# Side-chain swaps in a minibinder against metallopeptidase ImmA

Target, metallopeptidase ImmA: MNREYIKREVNRLKKKYKTSDPKIIALGEDIQLVYSPLTIWGMYTYLNKSKIIFVNSLLSETNQNIVLKHELGHAIFHPKSECFFSDSSNYLSKIKIEYEANLFLAELSIDDIDAIELNGYSIDQLASKFNVPKEIVKLKFNIR

Starting binder: MSPKIRFNAKWIKILLSYFVLTDKQIQEITDKVVKQLEELADKGKDDDDTFTKNIVENIQKIQ

Here is the predicted structure of the unmutated complex.
């Protein structure tokens, strides 16, 4: 799916729930959230017809929120059988799926109107302001 | 097709491998979840929400 479709879907969710808070959006979309110590940052799984996001509770609050937005992207765009059924022989599909989830995270974290008003800010300043990694800022603004 | 596919111990152990748990804890949680779900199935109360809830609750009790 393309950038414009992902942006439209993020805007639809923000209007539906009147927020950009990923916890509220997840609850409204019938996605269960489980915070627990993990060996990874987080994961989305479709288990027995339930959509579940696991978030590593050992992460900082900022990083927990980043993970939740990323996994929410999987829940919205890649809803079925993603955790244990990913075909590793289809490496290019995996790259695309992760790109789409990261773009969801970027669009949910950074509003287009805020981005226009922040002309002249460095990538570092934007990352700090929006509490996201620099790579997410680069993705939002299509910077190599 | 079979309800036992939903409670497959192999899938439970794969999921638990992403948690901060020892191999012994993984086995203990797996055994408890399977036993609890088998008991609910005997009573006719095994559904998808019960499966997920049992796994999550048993993980949280140990951590």
């Amino acid at each position: 799916m393309n950038r414009e479709y992902i942006k439209r879907e993020v805007n639809r969710l923000k209007k539906k729930y009147k927020t950009s808070d990923p916890k509220i959006i997840a609850l409204g979309e019938d996605i269960q959230l489980v915070y627990s110590p993990l060996t990874i940052w987080g994961m989305y799984t479709y288990l027995n017809k339930s959509k579940i996001i696991f978030v590593n509770s050992l992460l900082s609050e900022t990083n927990q929120n980043i993970v939740l937005k990323h996994e929410l992207g999987h829940a919205i765009f890649h809803p079925k059988s993603e955790c244990f059924f990913s075909d590793s022989s289809n490496y290019l599909s995996k790259i695309k799926i992760e790109y789409e989830a990261n773009l969801f995270l970027a669009e949910l974290s950074i509003d287009d109107i805020d981005a226009i008003e922040l002309n002249g800010y460095s990538i570092d300043q934007l990352a700090s302001k929006f509490n996201v990694p620099k790579e997410i800022v680069k993705l939002k603004f299509n910077i190599r | 097709m079979s309800p036992k596919i939903r409670f497959n111990a192999k899938w439970i152990k794969i999921l638990l491998s992403y948690f901060v748990l020892t191999d012994k804890q993984i086995q203990e949680i797996t055994d408890k979840v399977v036993k609890q779900l088998e008991e609910l199935a005997d009573k006719g109360k095994d559904d998808d929400d019960t499966f997920t809830k049992n796994i999550v609750e048993n993980i949280q009790k140990i951590q």

Every structure and binding outcome here is computed, and none has been measured.

## L15V

Is L15V expected to strengthen, weaken or preserve binding? It strengthens it greatly, by this estimate, and becomes the current lead.

In the binder's first helix, valine meets the same hydrophobic target residues as leucine: M43, F54 and F84. Binder N8 and W11 gain hydrogen bonds to target N48 and T45, respectively, though some contacts elsewhere disappear. The smaller side chain may let the helix settle more favorably.

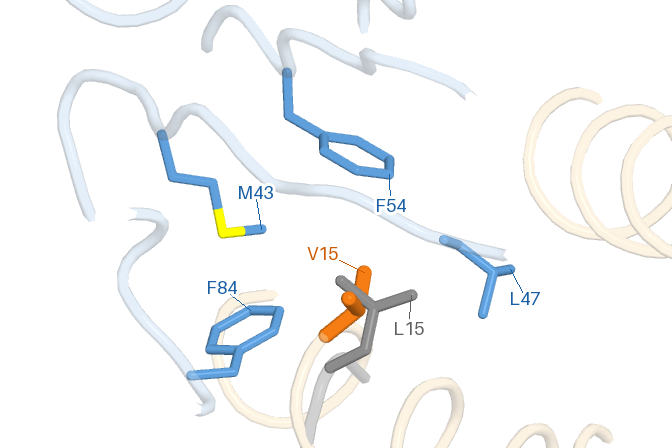
L15V beside target M43, L47, F54 and F84, with the old side chain gray, the new one orange and target residues blue. Only one of the repeated predictions is pictured each time, with dashes for its possible hydrogen bonds; the discussion ignores those that don't recur across predictions.

## Y18Q

Does Y18Q make the current lead a less effective binder? Yes, it is predicted to be far less effective.

Glutamine keeps tyrosine's backbone hydrogen bonds to target T39 and still touches I40 and M43. The contacts alone do not explain the drop, but a broad aromatic ring may cover this greasy patch better than a polar amide.

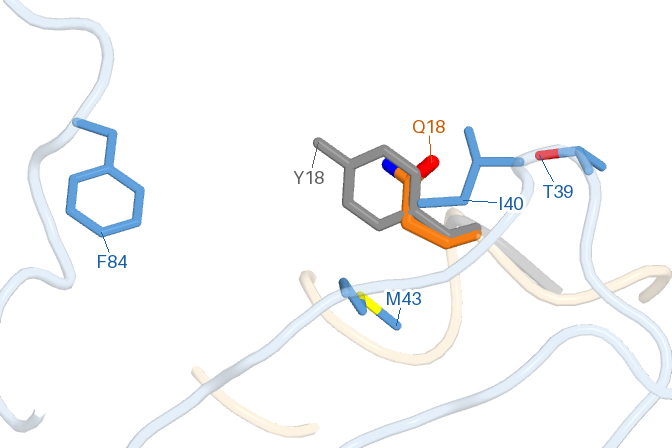
Y18Q near target T39, I40, M43 and F84.

## V15M

Does the V15M design outperform the current lead at binding? No, it is modelled to underperform badly.

Methionine retains target M43 and F54 but loses F84, and the hydrogen bonds that arrived with valine vanish. Since leucine also trails valine, the site appears to prefer a compact side chain.

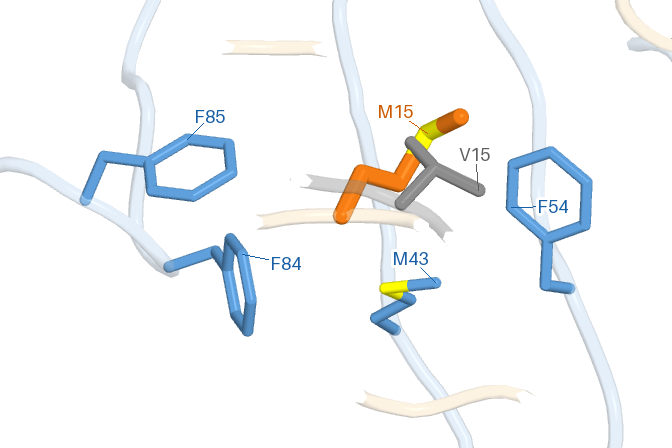
V15M among target M43, F54, F84 and F85.

## Y18G

After Y18G, does predicted binding go down? Yes, it falls steeply.

Tyrosine rests against target I40 and M43, whereas the glycine design cannot be placed reliably. Removing the side chain probably sacrifices that packing and loosens the backbone that bonds to target T39.

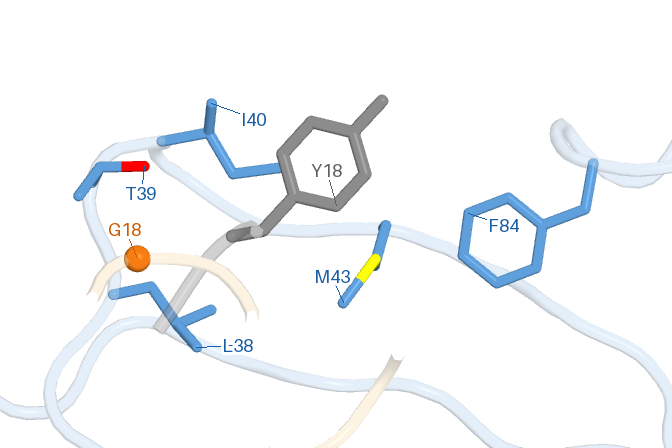
Y18G, laid onto the earlier design's pose, near target T39, I40 and M43.

## D48E and I55R

Do D48E and I55R together strengthen, weaken or preserve binding? They weaken it severely, by this estimate.

In the current lead's third helix, D48 touches target N48 and I55 touches target L47. The new design has no dependable pose. A charged arginine may suit that leucine poorly, but either swap could be responsible.

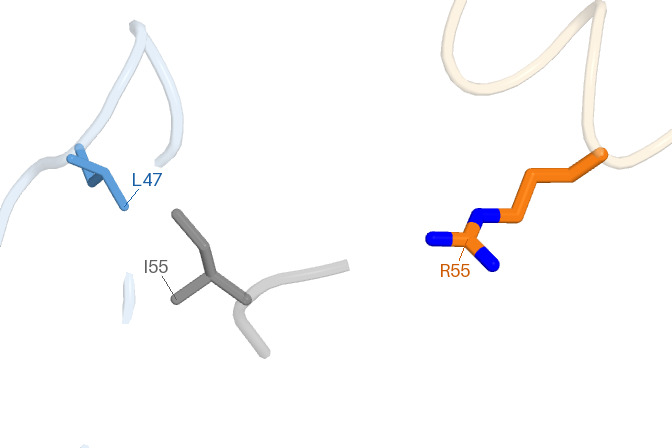
I55R, overlaid on the earlier pose, beside target L47.

## F19N and Q60M

Do F19N and Q60M render the binder less effective? Yes, much less so in the prediction.

Binder F19 reaches from a loop to target S36, L38 and F54, while binder Q60 lies against target V34. With both replaced, the binder's position is uncertain. Losing the hydrophobic ring is a plausible cause, though the pair does not isolate it.

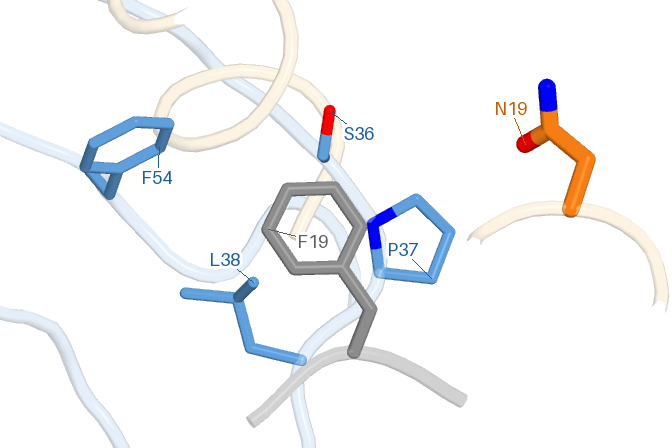
F19N, superimposed on the earlier pose, with target S36, P37, L38 and F54.

## W11Y

Does the W11Y design bind better than the current lead? No, its computed binding is far worse.

Tryptophan in the first helix spans target T45, L47, I52, F54 and F84. Tyrosine preserves the hydrogen bond to T45 but packs only against L47 and F85. Its single ring seems unable to fill the same hydrophobic space.

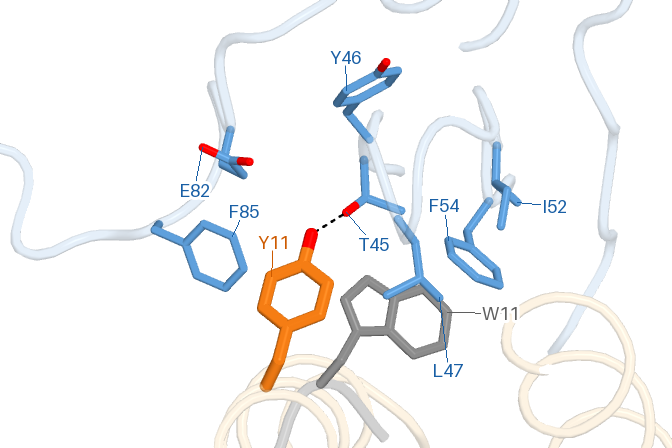
W11Y amid target T45, L47, I52, F54 and F85.

## Q63N

Does binding drop after Q63N? No, it is predicted to stay about level, and the swap is not carried forward.

The binder's terminal glutamine only grazes target Y35. Asparagine hydrogen-bonds to target S36 and touches P37, but contacts at a potentially mobile chain end may be worth little.

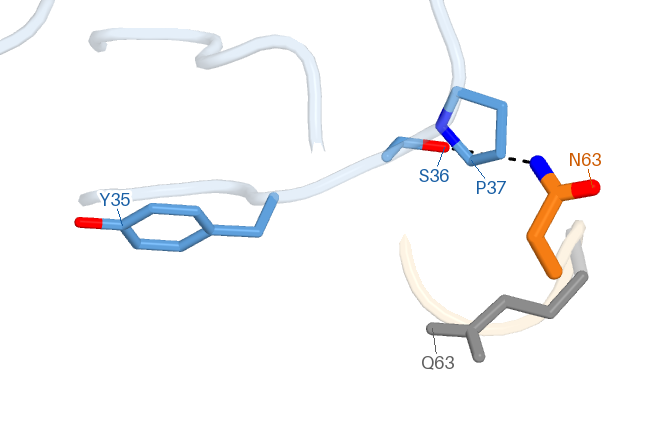
Q63N alongside target Y35, S36 and P37.

## D48N

What is the best estimate for D48N: stronger, weaker or unchanged binding? Much weaker, by this calculation.

Binder D48 sits against target N48, and no trustworthy arrangement emerges with asparagine. The two side chains are similar in size, so the negative charge may matter, although that single contact does not show why.

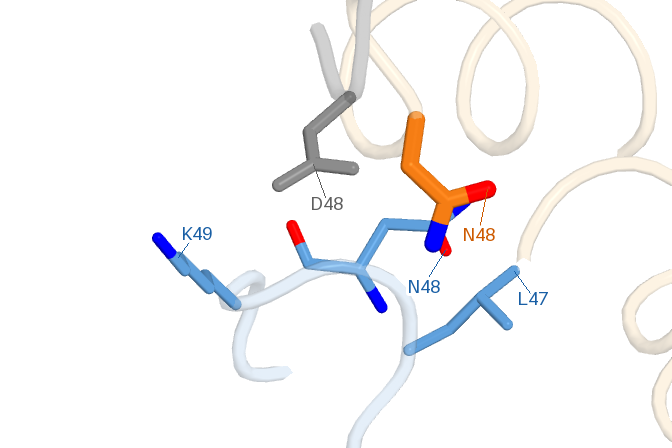
Binder D48N, laid onto the earlier pose, near target L47, N48 and K49.

## N8D and K10R

Do N8D and K10R leave the binder less effective? Yes, predicted binding suffers heavily.

Before the swaps, binder N8 hydrogen-bonds to target N48 and binder K10 leans on target F85. Afterwards, the complex cannot be modelled with confidence. Aspartate lacks asparagine's side-chain hydrogen-bond donor, which could matter, but arginine's share is unknown.

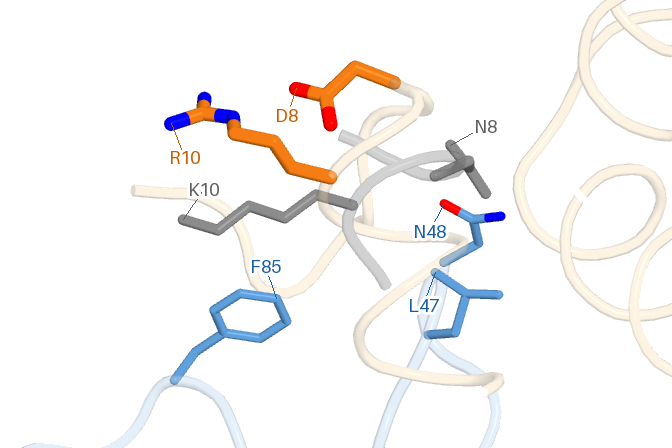
N8D and K10R, overlaid on the earlier pose, with target L47, N48 and F85.

## I14D

Does the I14D design outperform the current lead? No, it is expected to bind far more weakly.

Isoleucine in the first helix touches target F84 and F85, while the aspartate design finds no convincing placement. A short, negative side chain probably fits poorly beside these rings and may be repelled by target E82.

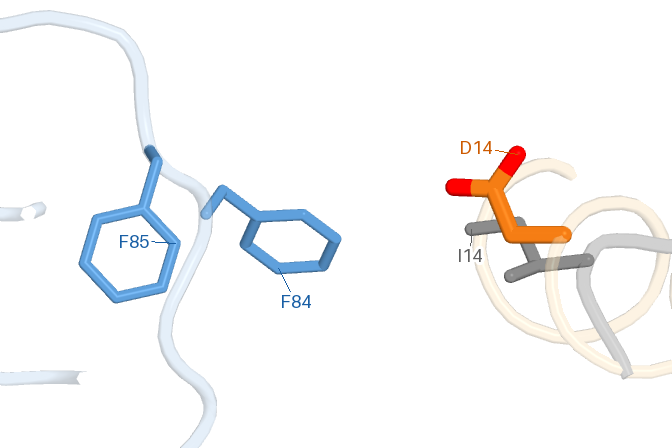
I14D next to target F84 and F85.

## Y18I and F19S

With Y18I and F19S, does binding go down? Yes, it drops sharply in the model.

The binder's two neighboring rings cover target S36, L38, I40, M43 and F54. Without them, the bound arrangement is unresolved. Lost aromatic packing would agree with the earlier swaps here, though the two effects cannot be separated.

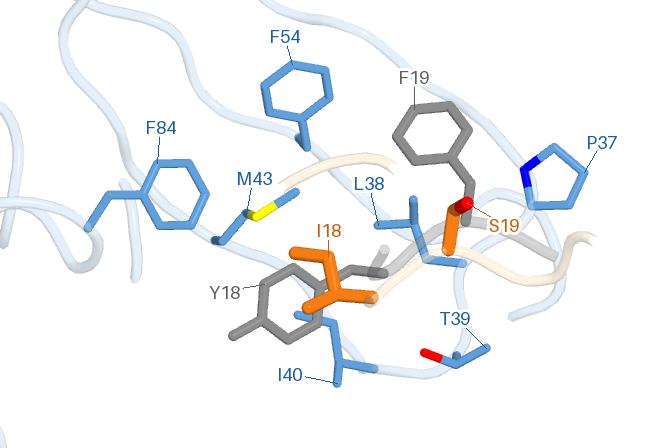
Y18I and F19S, placed on the earlier pose, near target L38, I40, M43 and F54.

## T52I and I55V

Do T52I and I55V strengthen, weaken or preserve binding? They weaken it greatly, by this estimate.

Binder position 52 trades a hydrogen bond to target N48 for packing against target L47 and I52, while the shortened position 55 loses L47. Some contacts form elsewhere, but binder W11 stops packing against target T45 and F54. Together the swaps may shift the binder unfavorably.

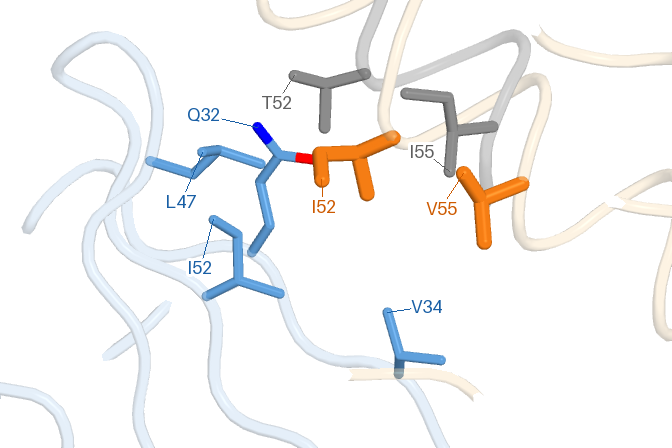
T52I and I55V, with the old binder laid onto the new pose, near target Q32, V34, L47 and I52.

## W11M and V15W

Is the binder less effective with W11M and V15W? Yes, it is computed to be far less effective.

Methionine touches only target F85, giving up tryptophan's broad packing and its hydrogen bond to target T45. The new tryptophan at binder position 15 keeps target F54 and F84 but loses M43. Bulk there apparently cannot replace bulk at position 11.

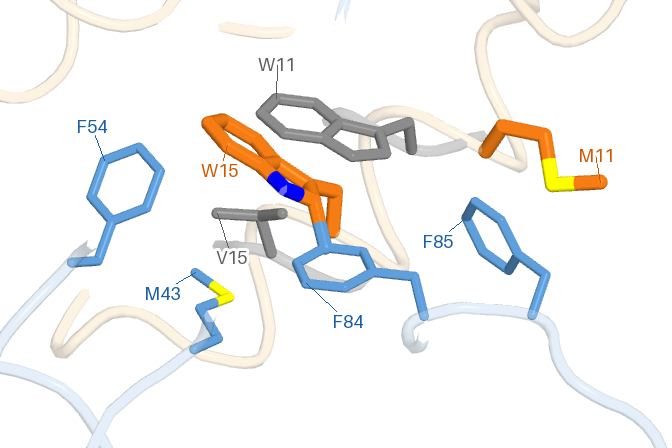
W11M and V15W, with the old binder overlaid on the new pose, beside target M43, F54, F84 and F85.

## F7V

Does the F7V design beat the current lead at binding? No, they are predicted to perform alike, so F7 stays.

Phenylalanine in the first helix touches target L47 and F85, whereas valine makes no consistent contact. This ring seems to contribute little despite reaching the target.

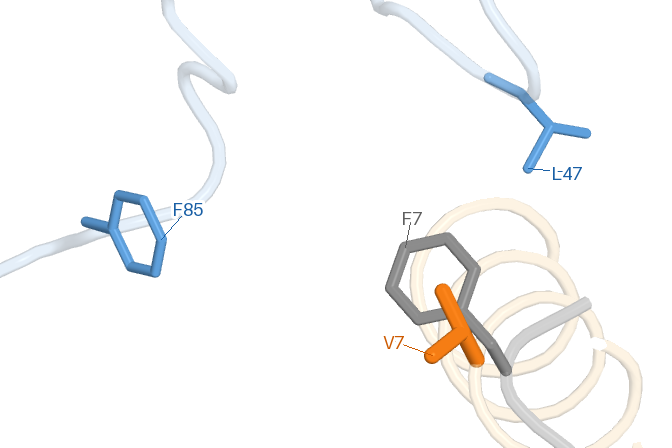
F7V near target L47 and F85.

## I14R and I59L

After I14R and I59L, does predicted binding go down? No, it goes up instead, and both swaps join the current lead.

Arginine exchanges packing against target F84 and F85 for a salt bridge with E82. In the third helix, leucine keeps target F54 and adds V34. Binder W11 also moves its hydrogen bond from target T45 to the Y46 backbone. Charge pairing, wider hydrophobic contact or both could explain the gain.

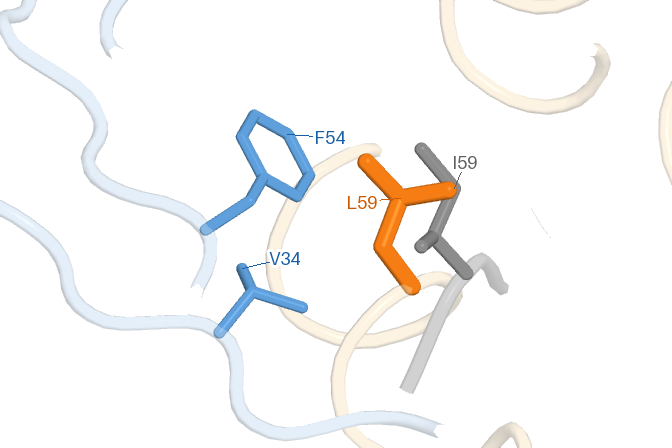
I59L beside target V34 and F54.

## W11F and D42E

Are W11F and D42E expected to strengthen, weaken or preserve binding? They weaken it by a wide margin, on this estimate.

Phenylalanine still meets target T45 and L47 and adds E82, but loses I52 and lacks the ring NH to bond with the Y46 backbone. Binder position 42, in the second helix, stays without a lasting target contact. W11F is therefore the likelier cause, though it is not tested alone.

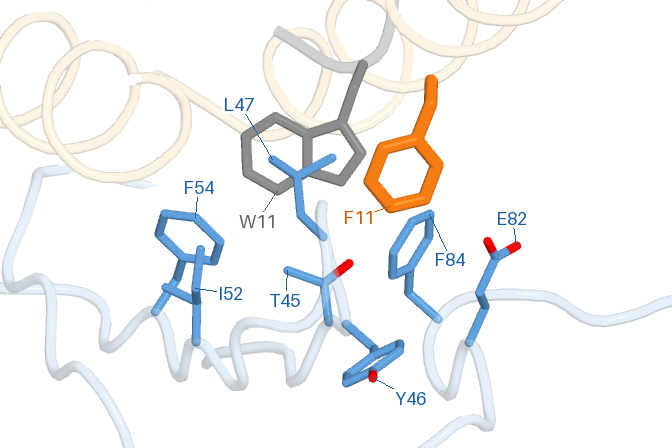
W11F among target T45, Y46, L47, I52 and E82.

## F19W

Does F19W render the binder less effective? Yes, its predicted binding is much poorer.

Phenylalanine nestles against target S36, L38 and F54, but tryptophan yields no reliable pose. Being aromatic seems insufficient here, perhaps because the larger ring system crowds the site.

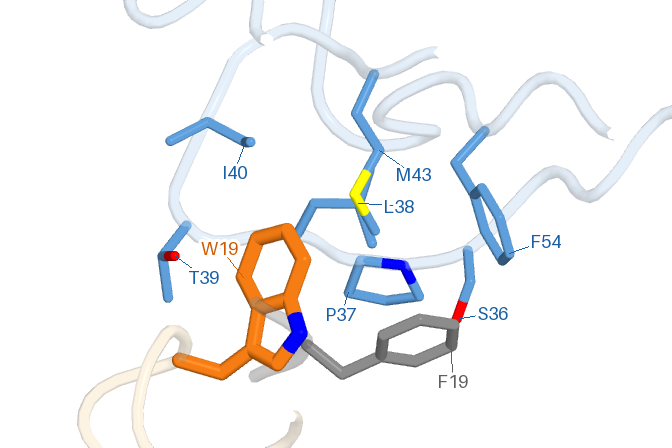
F19W, laid onto the earlier pose, near target S36, L38 and F54.

## What the predictions favor

The best design overall carries I14R, L15V and I59L and is predicted to bind far better than the starting binder.

Its sequence: MSPKIRFNAKWIKRVLSYFVLTDKQIQEITDKVVKQLEELADKGKDDDDTFTKNIVENLQKIQ

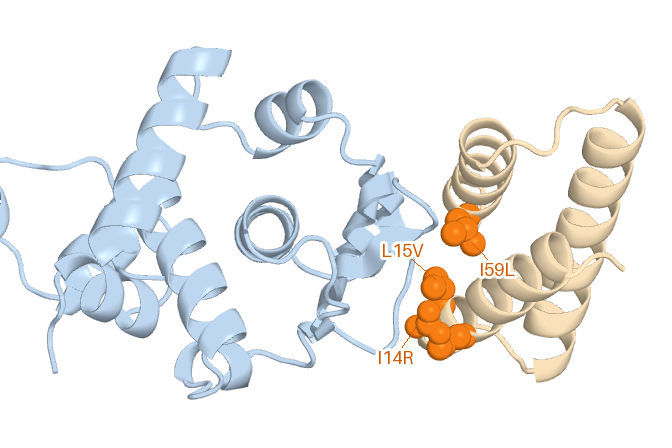
The whole final complex, with the target pale blue, the binder pale orange and the side chains changed by I14R, L15V and I59L as orange spheres.

The predictions favor a binder that covers ImmA's hydrophobic strands and adjoining loops with closely sized side chains. Position 11 does best as tryptophan, combining broad packing on target T45, L47 and I52 with a hydrogen bond. Position 15 prefers compact valine against target F54. Binder Y18 supplies a ring over target I40 and M43, and binder F19 fits against target L38 and F54. The backbones of binder Y18 and V20 bond to target T39 and P37.

Around this core, arginine at 14 facing target E82 and leucine at 59 facing target V34 and F54 are favored as a pair. Binder D48 is worth keeping, as are N8, T52 and I55, though the evidence for those three comes from paired swaps. Positions 7 and 63 tolerate the changes tried.

The predictions argue against smaller side chains at binder position 11, longer ones at 15, aspartate at 14, removing the ring at 18, and either enlarging F19 or, judging from paired swaps, making it small and polar.